# Designing a minibinder against the RsbRD N-terminal domain

The target is a Chlorobium protein containing the N-terminal domain of the RsbT co-antagonist RsbRD. Its site combines a loop with neighbouring helices, which a 94-residue minibinder meets mainly through its first helix. All structures and binding changes here are computed, not measured.

Target sequence: MKSNWQQILGERKSAILEQWLQSALALFPEKMASGTPTGEALLEGMSMVLDNFDGNGESCGEGINSIARIFAVQPLRPSVALSLFPLLGELIMEKAPASADTRALKARIDAITFEAFDRFLENREKIYQLKVEETRSQLHMLLRSTVS

Starting binder and first working design: SDEEIDILIQDLRTLIRLYLLDGEDSEKLNKKILSVIKKISKLLKKQEGDEENKEYFINIIRIFIKKVDSDFSKEIKELVKKYLGVEIDDDDDD

Backbone model:
Amino acid sequence: MKSNWQQILGERKSAILEQWLQSALALFPEKMASGTPTGEALLEGMSMVLDNFDGNGESCGEGINSIARIFAVQPLRPSVALSLFPLLGELIMEKAPASADTRALKARIDAITFEAFDRFLENREKIYQLKVEETRSQLHMLLRSTVS
Amino acid sequence: SDEEIDILIQDLRTLIRLYLLDGEDSEKLNKKILSVIKKISKLLKKQEGDEENKEYFINIIRIFIKKVDSDFSKEIKELVKKYLGVEIDDDDDD
């Protein structure tokens, strides 16, 4: 009756999570590893998305926001960061049985991607509201400014 | 290893950016930041001769402690002193 993607993901979660996490880590401008607090935060958010894939909003939304926040503070274009969610759809489809409802999967991935866009934009707006020149200079100093 | 230290420094920079971005409750994030600072300090102490990463790390810390409250600043400075043996000078305020 309802989509059974939650059940399919429960069976294949570990493999999907590993592939999805590695793809996310590869997007960082500089090398990032799964064993770091940043990598663990990504994994936690990704696990919440998968564990609540068919569900409505709160826990899945928390997972989406966790992922989006981490990328919103990176020097990345929104399209690069958001590509993680269509990629999740591809990873799930690769492990799906032939009988799986691929239209429901696509619809769900689209919804997640749009929510991720909203969360990404909200976090980028907070950065912008921190008075761009002064605050960005302070954040940029954390990137090894020319303070020699 | 050099690669491990580089990765942890980038992780610290990410966590610091999240801290500076966030008006939310950051207790969990503070603990993660302290954990990474401790780990980097230990590795830099063990791996003598990596002066470039050591200086880079210390500069990151010096900038960050100016942006946190005094209690958190004290915790950070104590960690760096304990595990790396460096006294962080923050007299240069403004």

Every substitution is in the binder, and each mutant is compared with the working design, the best so far.

## 1. Positions 11 and 21

Asp11 to Gly with Leu21 to Phe is predicted to bind more loosely than the working design. No reliable complex emerges. Glycine cannot reproduce Asp11's hydrogen bonds to target Thr38, and phenylalanine may crowd Leu21's place against target Asn123, Lys126 and Ile127.

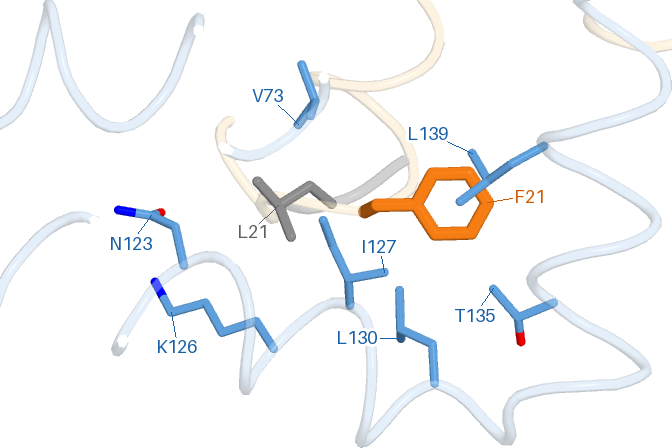
Leu21 to Phe, overlaid on the earlier pose near target Asn123, Lys126 and Ile127, with the old side chain gray, the new orange and target residues blue. Dashes in these pictures mark polar contacts in a single prediction; the description keeps to bonds found in a majority of the models.

## 2. Positions 20 and 21

With Leu20 to Arg and Leu21 to Asp, the binder is expected to hold the target less firmly. Its placement becomes uncertain. Leu20 only grazes target Leu130, so the likelier cost is putting a charge against target Ile127 at position 21.

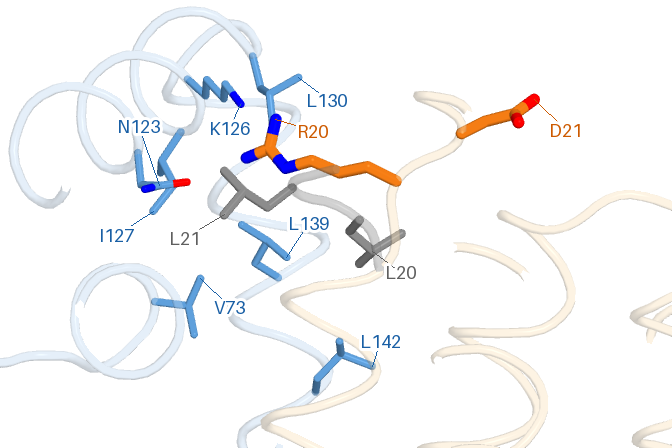
Leu20 to Arg and Leu21 to Asp, overlaid on the earlier pose near target Ile127 and Leu130.

## 3. Positions 16 and 21

With Ile16 to Gln and Leu21 to Phe in place, the binder is predicted to underperform the working design. It finds no dependable pose. Ile16 makes no lasting target contact, so suspicion falls on the bulky Phe21, shared with mutant 1, although glutamine could disturb the fold.

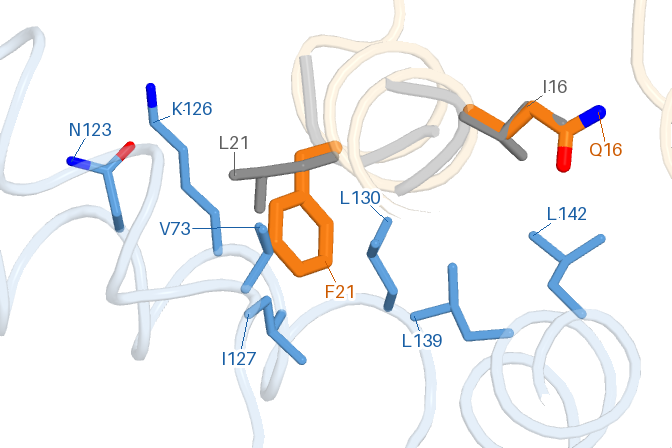
Ile16 to Gln and Leu21 to Phe, overlaid on the earlier pose near target Lys126, Ile127 and Leu130.

## 4. Positions 8 and 15

For Leu8 to Ile with Leu15 to Tyr, the computed verdict is an impaired binder. Docking is unresolved. Leu8 just brushes target Thr36, while Leu15 rests on target Pro37, where tyrosine may be too large.

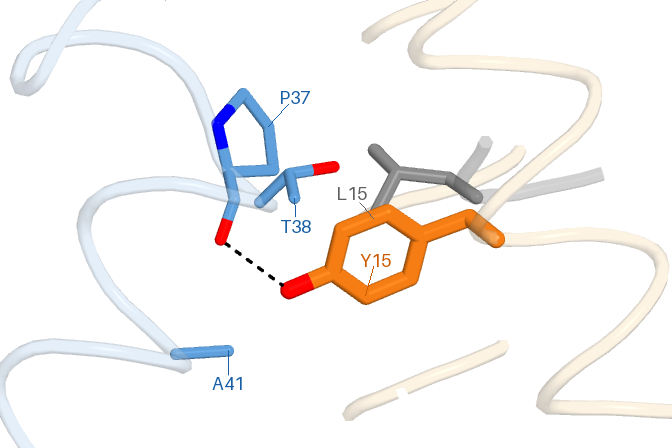
Leu15 to Tyr beside target Pro37, Thr38 and Ala41.

## 5. Positions 11 and 15

Asp11 to Phe with Leu15 to Gln is flagged as probably looser in the prediction. No convincing complex forms. Phenylalanine cannot hydrogen-bond to target Thr38 as Asp11 does, and glutamine is a more polar partner than leucine for target Pro37.

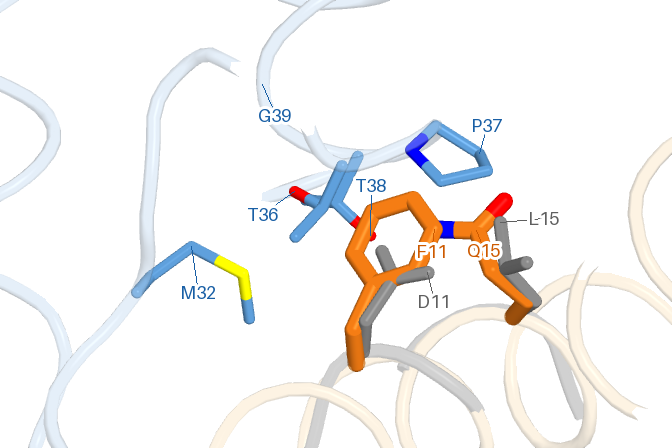
Asp11 to Phe and Leu15 to Gln, overlaid on the earlier pose near target Thr36, Pro37 and Thr38.

## 6. Positions 21 and 47

With Leu21 to Ile and Gln47 to Gly, the modelled binder holds the target more firmly. Ile21 keeps leucine's contacts and adds target Val73, suggesting that its branching suits this surface. Loop position 47 stays clear of the target but could contribute indirectly. Both substitutions enter the working design.

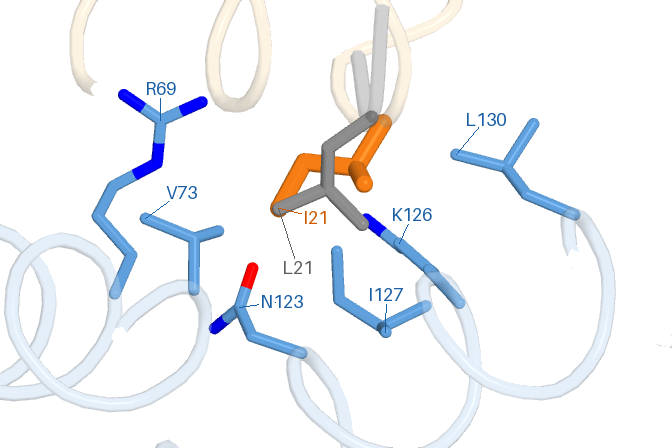
Leu21 to Ile among target Val73, Asn123, Lys126 and Ile127.

## 7. Positions 21 and 34

With Ile21 to Leu and Leu34 to Tyr in place, the binder is expected to underperform the working design. The contacts do not explain this: Leu21 meets the same target residues as isoleucine, Val73 included, and second-helix position 34 has no steady partner either way.

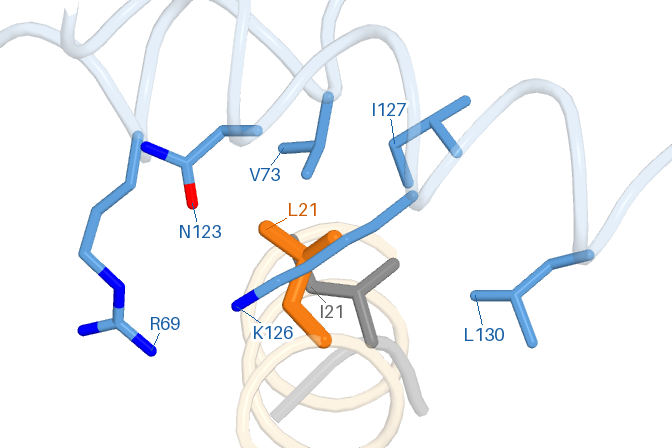
Ile21 to Leu among target Val73, Asn123, Lys126 and Ile127.

## 8. Positions 3 and 17

For Glu3 to Asn with Arg17 to Asn, the predicted verdict is an improved binder. The shorter, neutral Asn17 keeps target Val73 and adds target Ile127, perhaps fitting this nonpolar patch better. Position 3 trades a salt bridge with target Lys31 for a glancing touch on target Glu30.

Elsewhere, binder Gln10 gains target Phe28, binder Asp6 nears the like-charged target Glu30, and binder Ile7 and Asp11 leave target Lys31 and Pro37, respectively. Both substitutions carry forward.

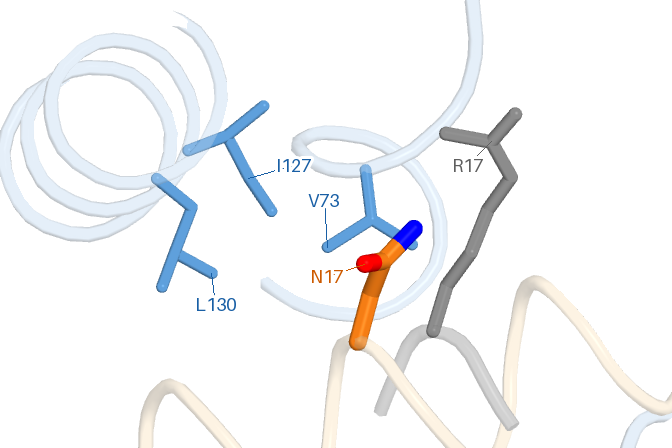
Arg17 to Asn beside target Val73, Ile127 and Leu130.

## 9. Positions 10 and 11

Gln10 to Tyr with Asp11 to Val is predicted to bind far more loosely. The pose becomes unreliable. Gln10 lies against target Phe28, Glu30 and Met32 and hydrogen-bonds to the Glu30 backbone. Tyrosine probably cannot match that geometry, and valine cannot replace Asp11's bonds to target Thr38.

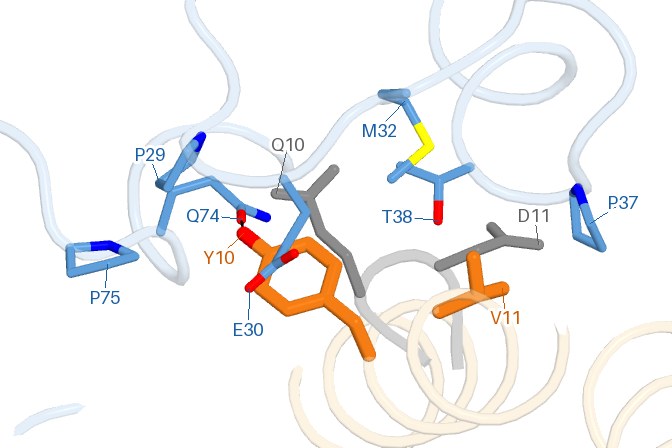
Gln10 to Tyr and Asp11 to Val near target Glu30, Met32 and Thr38.

## 10. Positions 24 and 78

With Glu24 to Gly and Glu78 to Ser, the binder is computed to hold the target more firmly. Neither loop position 24 nor fourth-helix position 78 steadily touches the target, before or after, so contacts offer no explanation. Reduced negative charge or a freer loop might help. Both substitutions are kept.

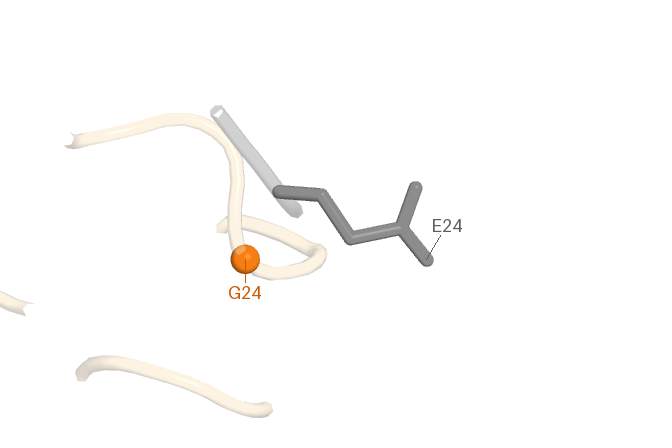
Glu24 to Gly, with no target residue close enough to draw.

## 11. Positions 18 and 28

With Leu18 to Glu and Lys28 to Tyr in place, the binder is predicted to fall far below the working design. No credible pose remains. Leu18 lies against target Arg69 and Ile70, with a backbone hydrogen bond to Arg69, and glutamate may be too polar there. Tyrosine also forfeits Lys28's salt bridge to target Glu44.

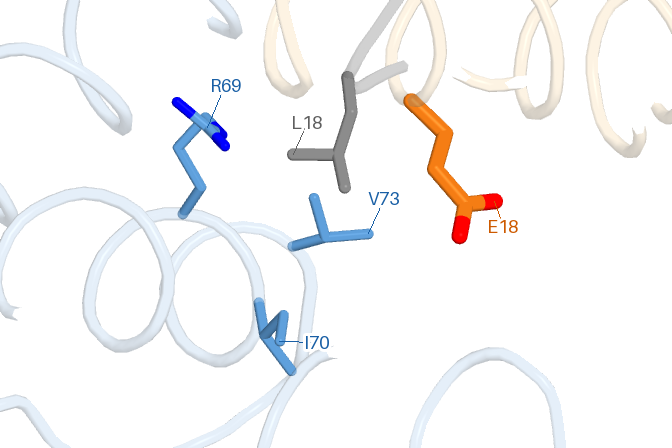
Leu18 to Glu beside target Arg69, Ile70 and Val73.

## 12. Positions 8 and 21

For Leu8 to Tyr with Ile21 to Asp, the computed verdict is a severely impaired binder. Its position on the target is undefined. As in mutant 2, aspartate replaces nonpolar packing against target Lys126 and Ile127, and the nearby lysine apparently cannot compensate. Tyr8 might also crowd target Thr36.

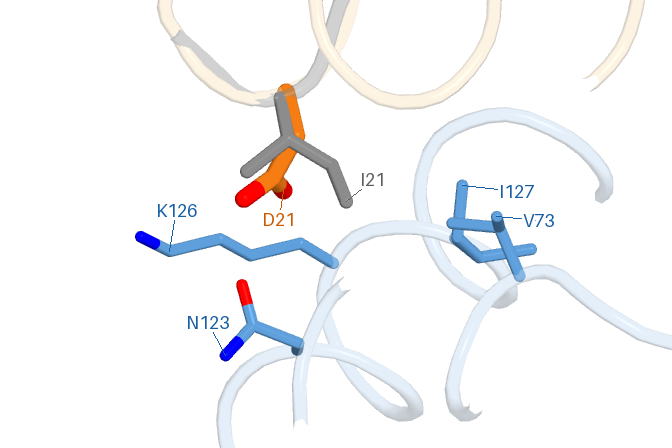
Ile21 to Asp, overlaid on the earlier pose near target Lys126 and Ile127.

## 13. Positions 6 and 28

Asp6 to Lys with Lys28 to Glu is flagged as probably tighter in the prediction. Lys6 still touches target Glu30 and forms no salt bridge, but it removes a like-charge pairing, a plausible benefit. The gain comes despite position 28 losing its bridge to target Glu44, and binder Leu18 losing target Ile70 and the hydrogen bond to target Arg69. Both substitutions join the working design.

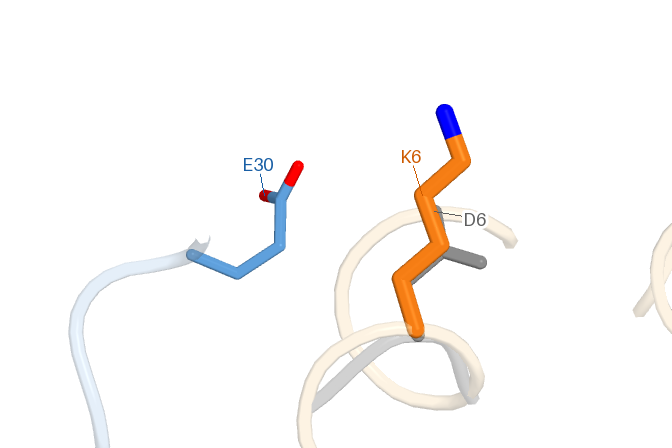
Asp6 to Lys beside target Glu30.

## 14. Positions 17 and 18

With Asn17 to Glu and Leu18 to Tyr, the binder is expected to hold the target much less firmly. It settles into no clear pose. Glutamate brings charge to Asn17's place against target Val73 and Ile127, while tyrosine may overfill Leu18's space beside target Arg69 and Val73.

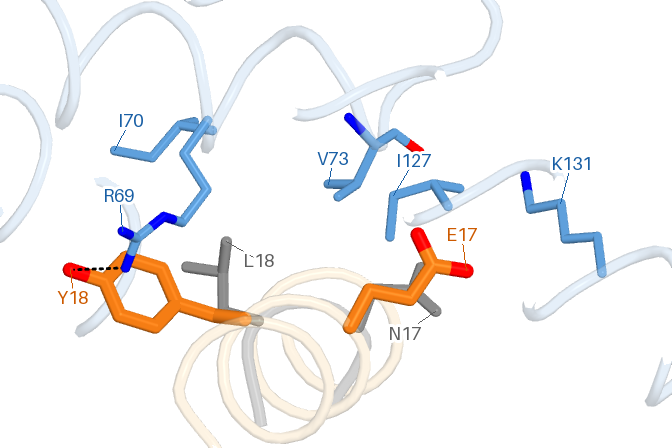
Asn17 to Glu and Leu18 to Tyr near target Arg69, Val73 and Ile127.

## 15. Positions 11 and 17

With Asp11 to Asn and Asn17 to Asp in place, the binder is predicted to underperform the working design. Asn11 hydrogen-bonds to target Thr36 and Thr38 but loses aspartate's bond to the Thr38 backbone. Asp17 keeps target Val73 and Ile127, now placing a charge against them. Either change could be costly. Binder Thr14 also stops packing against target Thr38, while binder Leu18 regains its hydrogen bond to target Arg69.

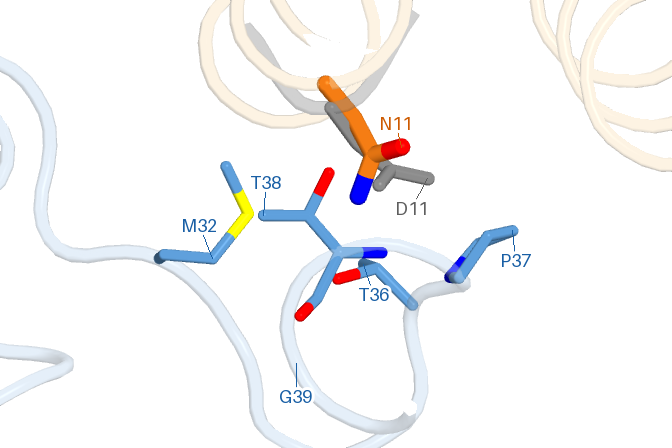
Asp11 to Asn beside target Met32, Thr36 and Thr38.

## 16. Positions 6 and 63

For Lys6 to Thr with Ile63 to Glu, the predicted verdict is an equivalent binder. Thr6 touches target Glu30 as lysine does, and third-helix position 63 remains off the interface. Avoiding a negative charge at position 6 may therefore matter more than supplying a positive one. The working design is unchanged.

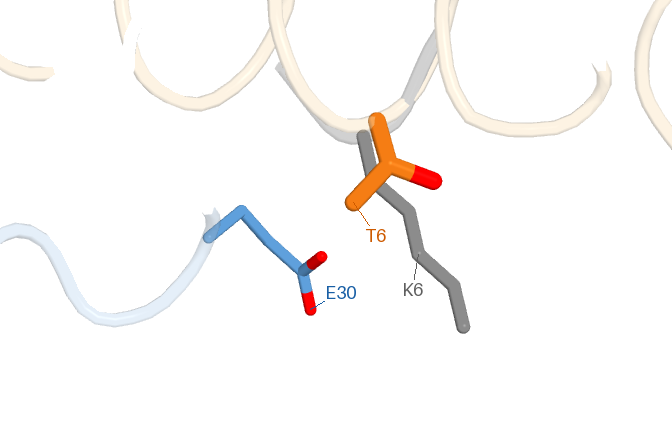
Lys6 to Thr beside target Glu30.

## 17. Positions 10 and 21

Gln10 to Val with Ile21 to Asn is predicted to bind far more loosely. No trustworthy complex results. Valine lacks the amide with which Gln10 can bond to the target's Glu30 backbone, and asparagine makes the contact with target Lys126 and Ile127 polar.

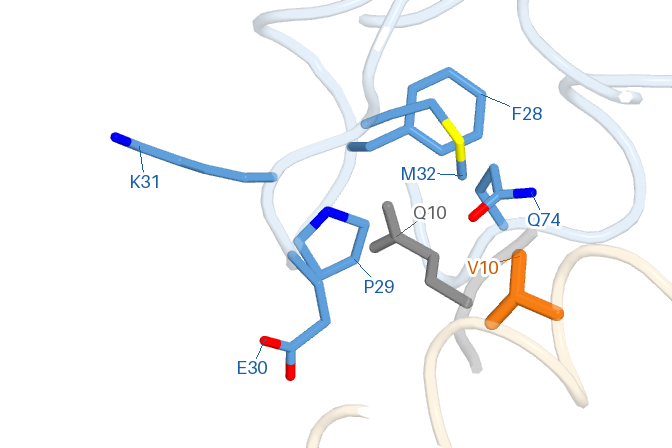
Gln10 to Val near target Phe28, Glu30 and Met32.

## What the predictions favor

The best design is mutant 13, which retains the substitutions from mutants 6, 8 and 10. Its interface is confidently modelled, and it is predicted to bind far better than the start.

Final sequence: SDNEIKILIQDLRTLINLYLIDGGDSEELNKKILSVIKKISKLLKKGEGDEENKEYFINIIRIFIKKVDSDFSKEIKSLVKKYLGVEIDDDDDD

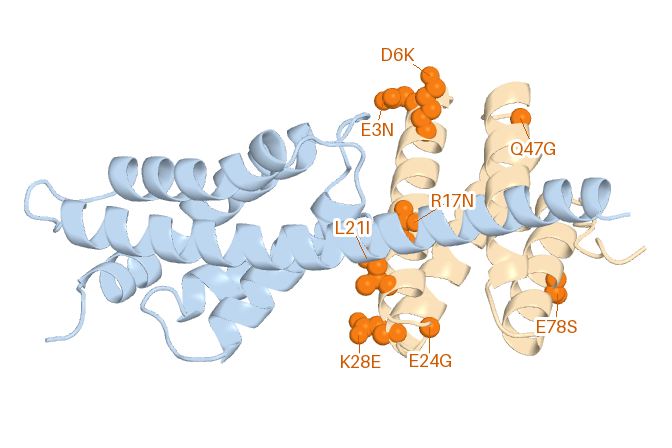
The final complex, with the target pale blue, the binder pale orange and side chains that differ from the start as orange spheres.

Substitutions always come in pairs here, so single-position preferences are inferences. Along the target's loop, the predictions favor precise polar partners: binder Gln10 for the Glu30 backbone, Asp11 for Thr38, and Thr14 for Gln74. Binder position 6 does well with lysine or threonine beside target Glu30.

Nonpolar surfaces favor moderate size: binder Leu15 on target Pro37, Leu18 on target Arg69 and Val73, and Ile21 on target Lys126 and Ile127. Neutral Asn17 suits target Val73 and Ile127. Binder Lys32 and Val36 also cover target Pro37, while binder Asp22 and Lys67 form salt bridges with target Arg69 and Glu134, though none of these is varied.

The predictions argue against replacing binder Gln10 or Asp11, against aromatic or polar side chains at binder positions 15, 18 and 21, and against negative charge at 6 and 17.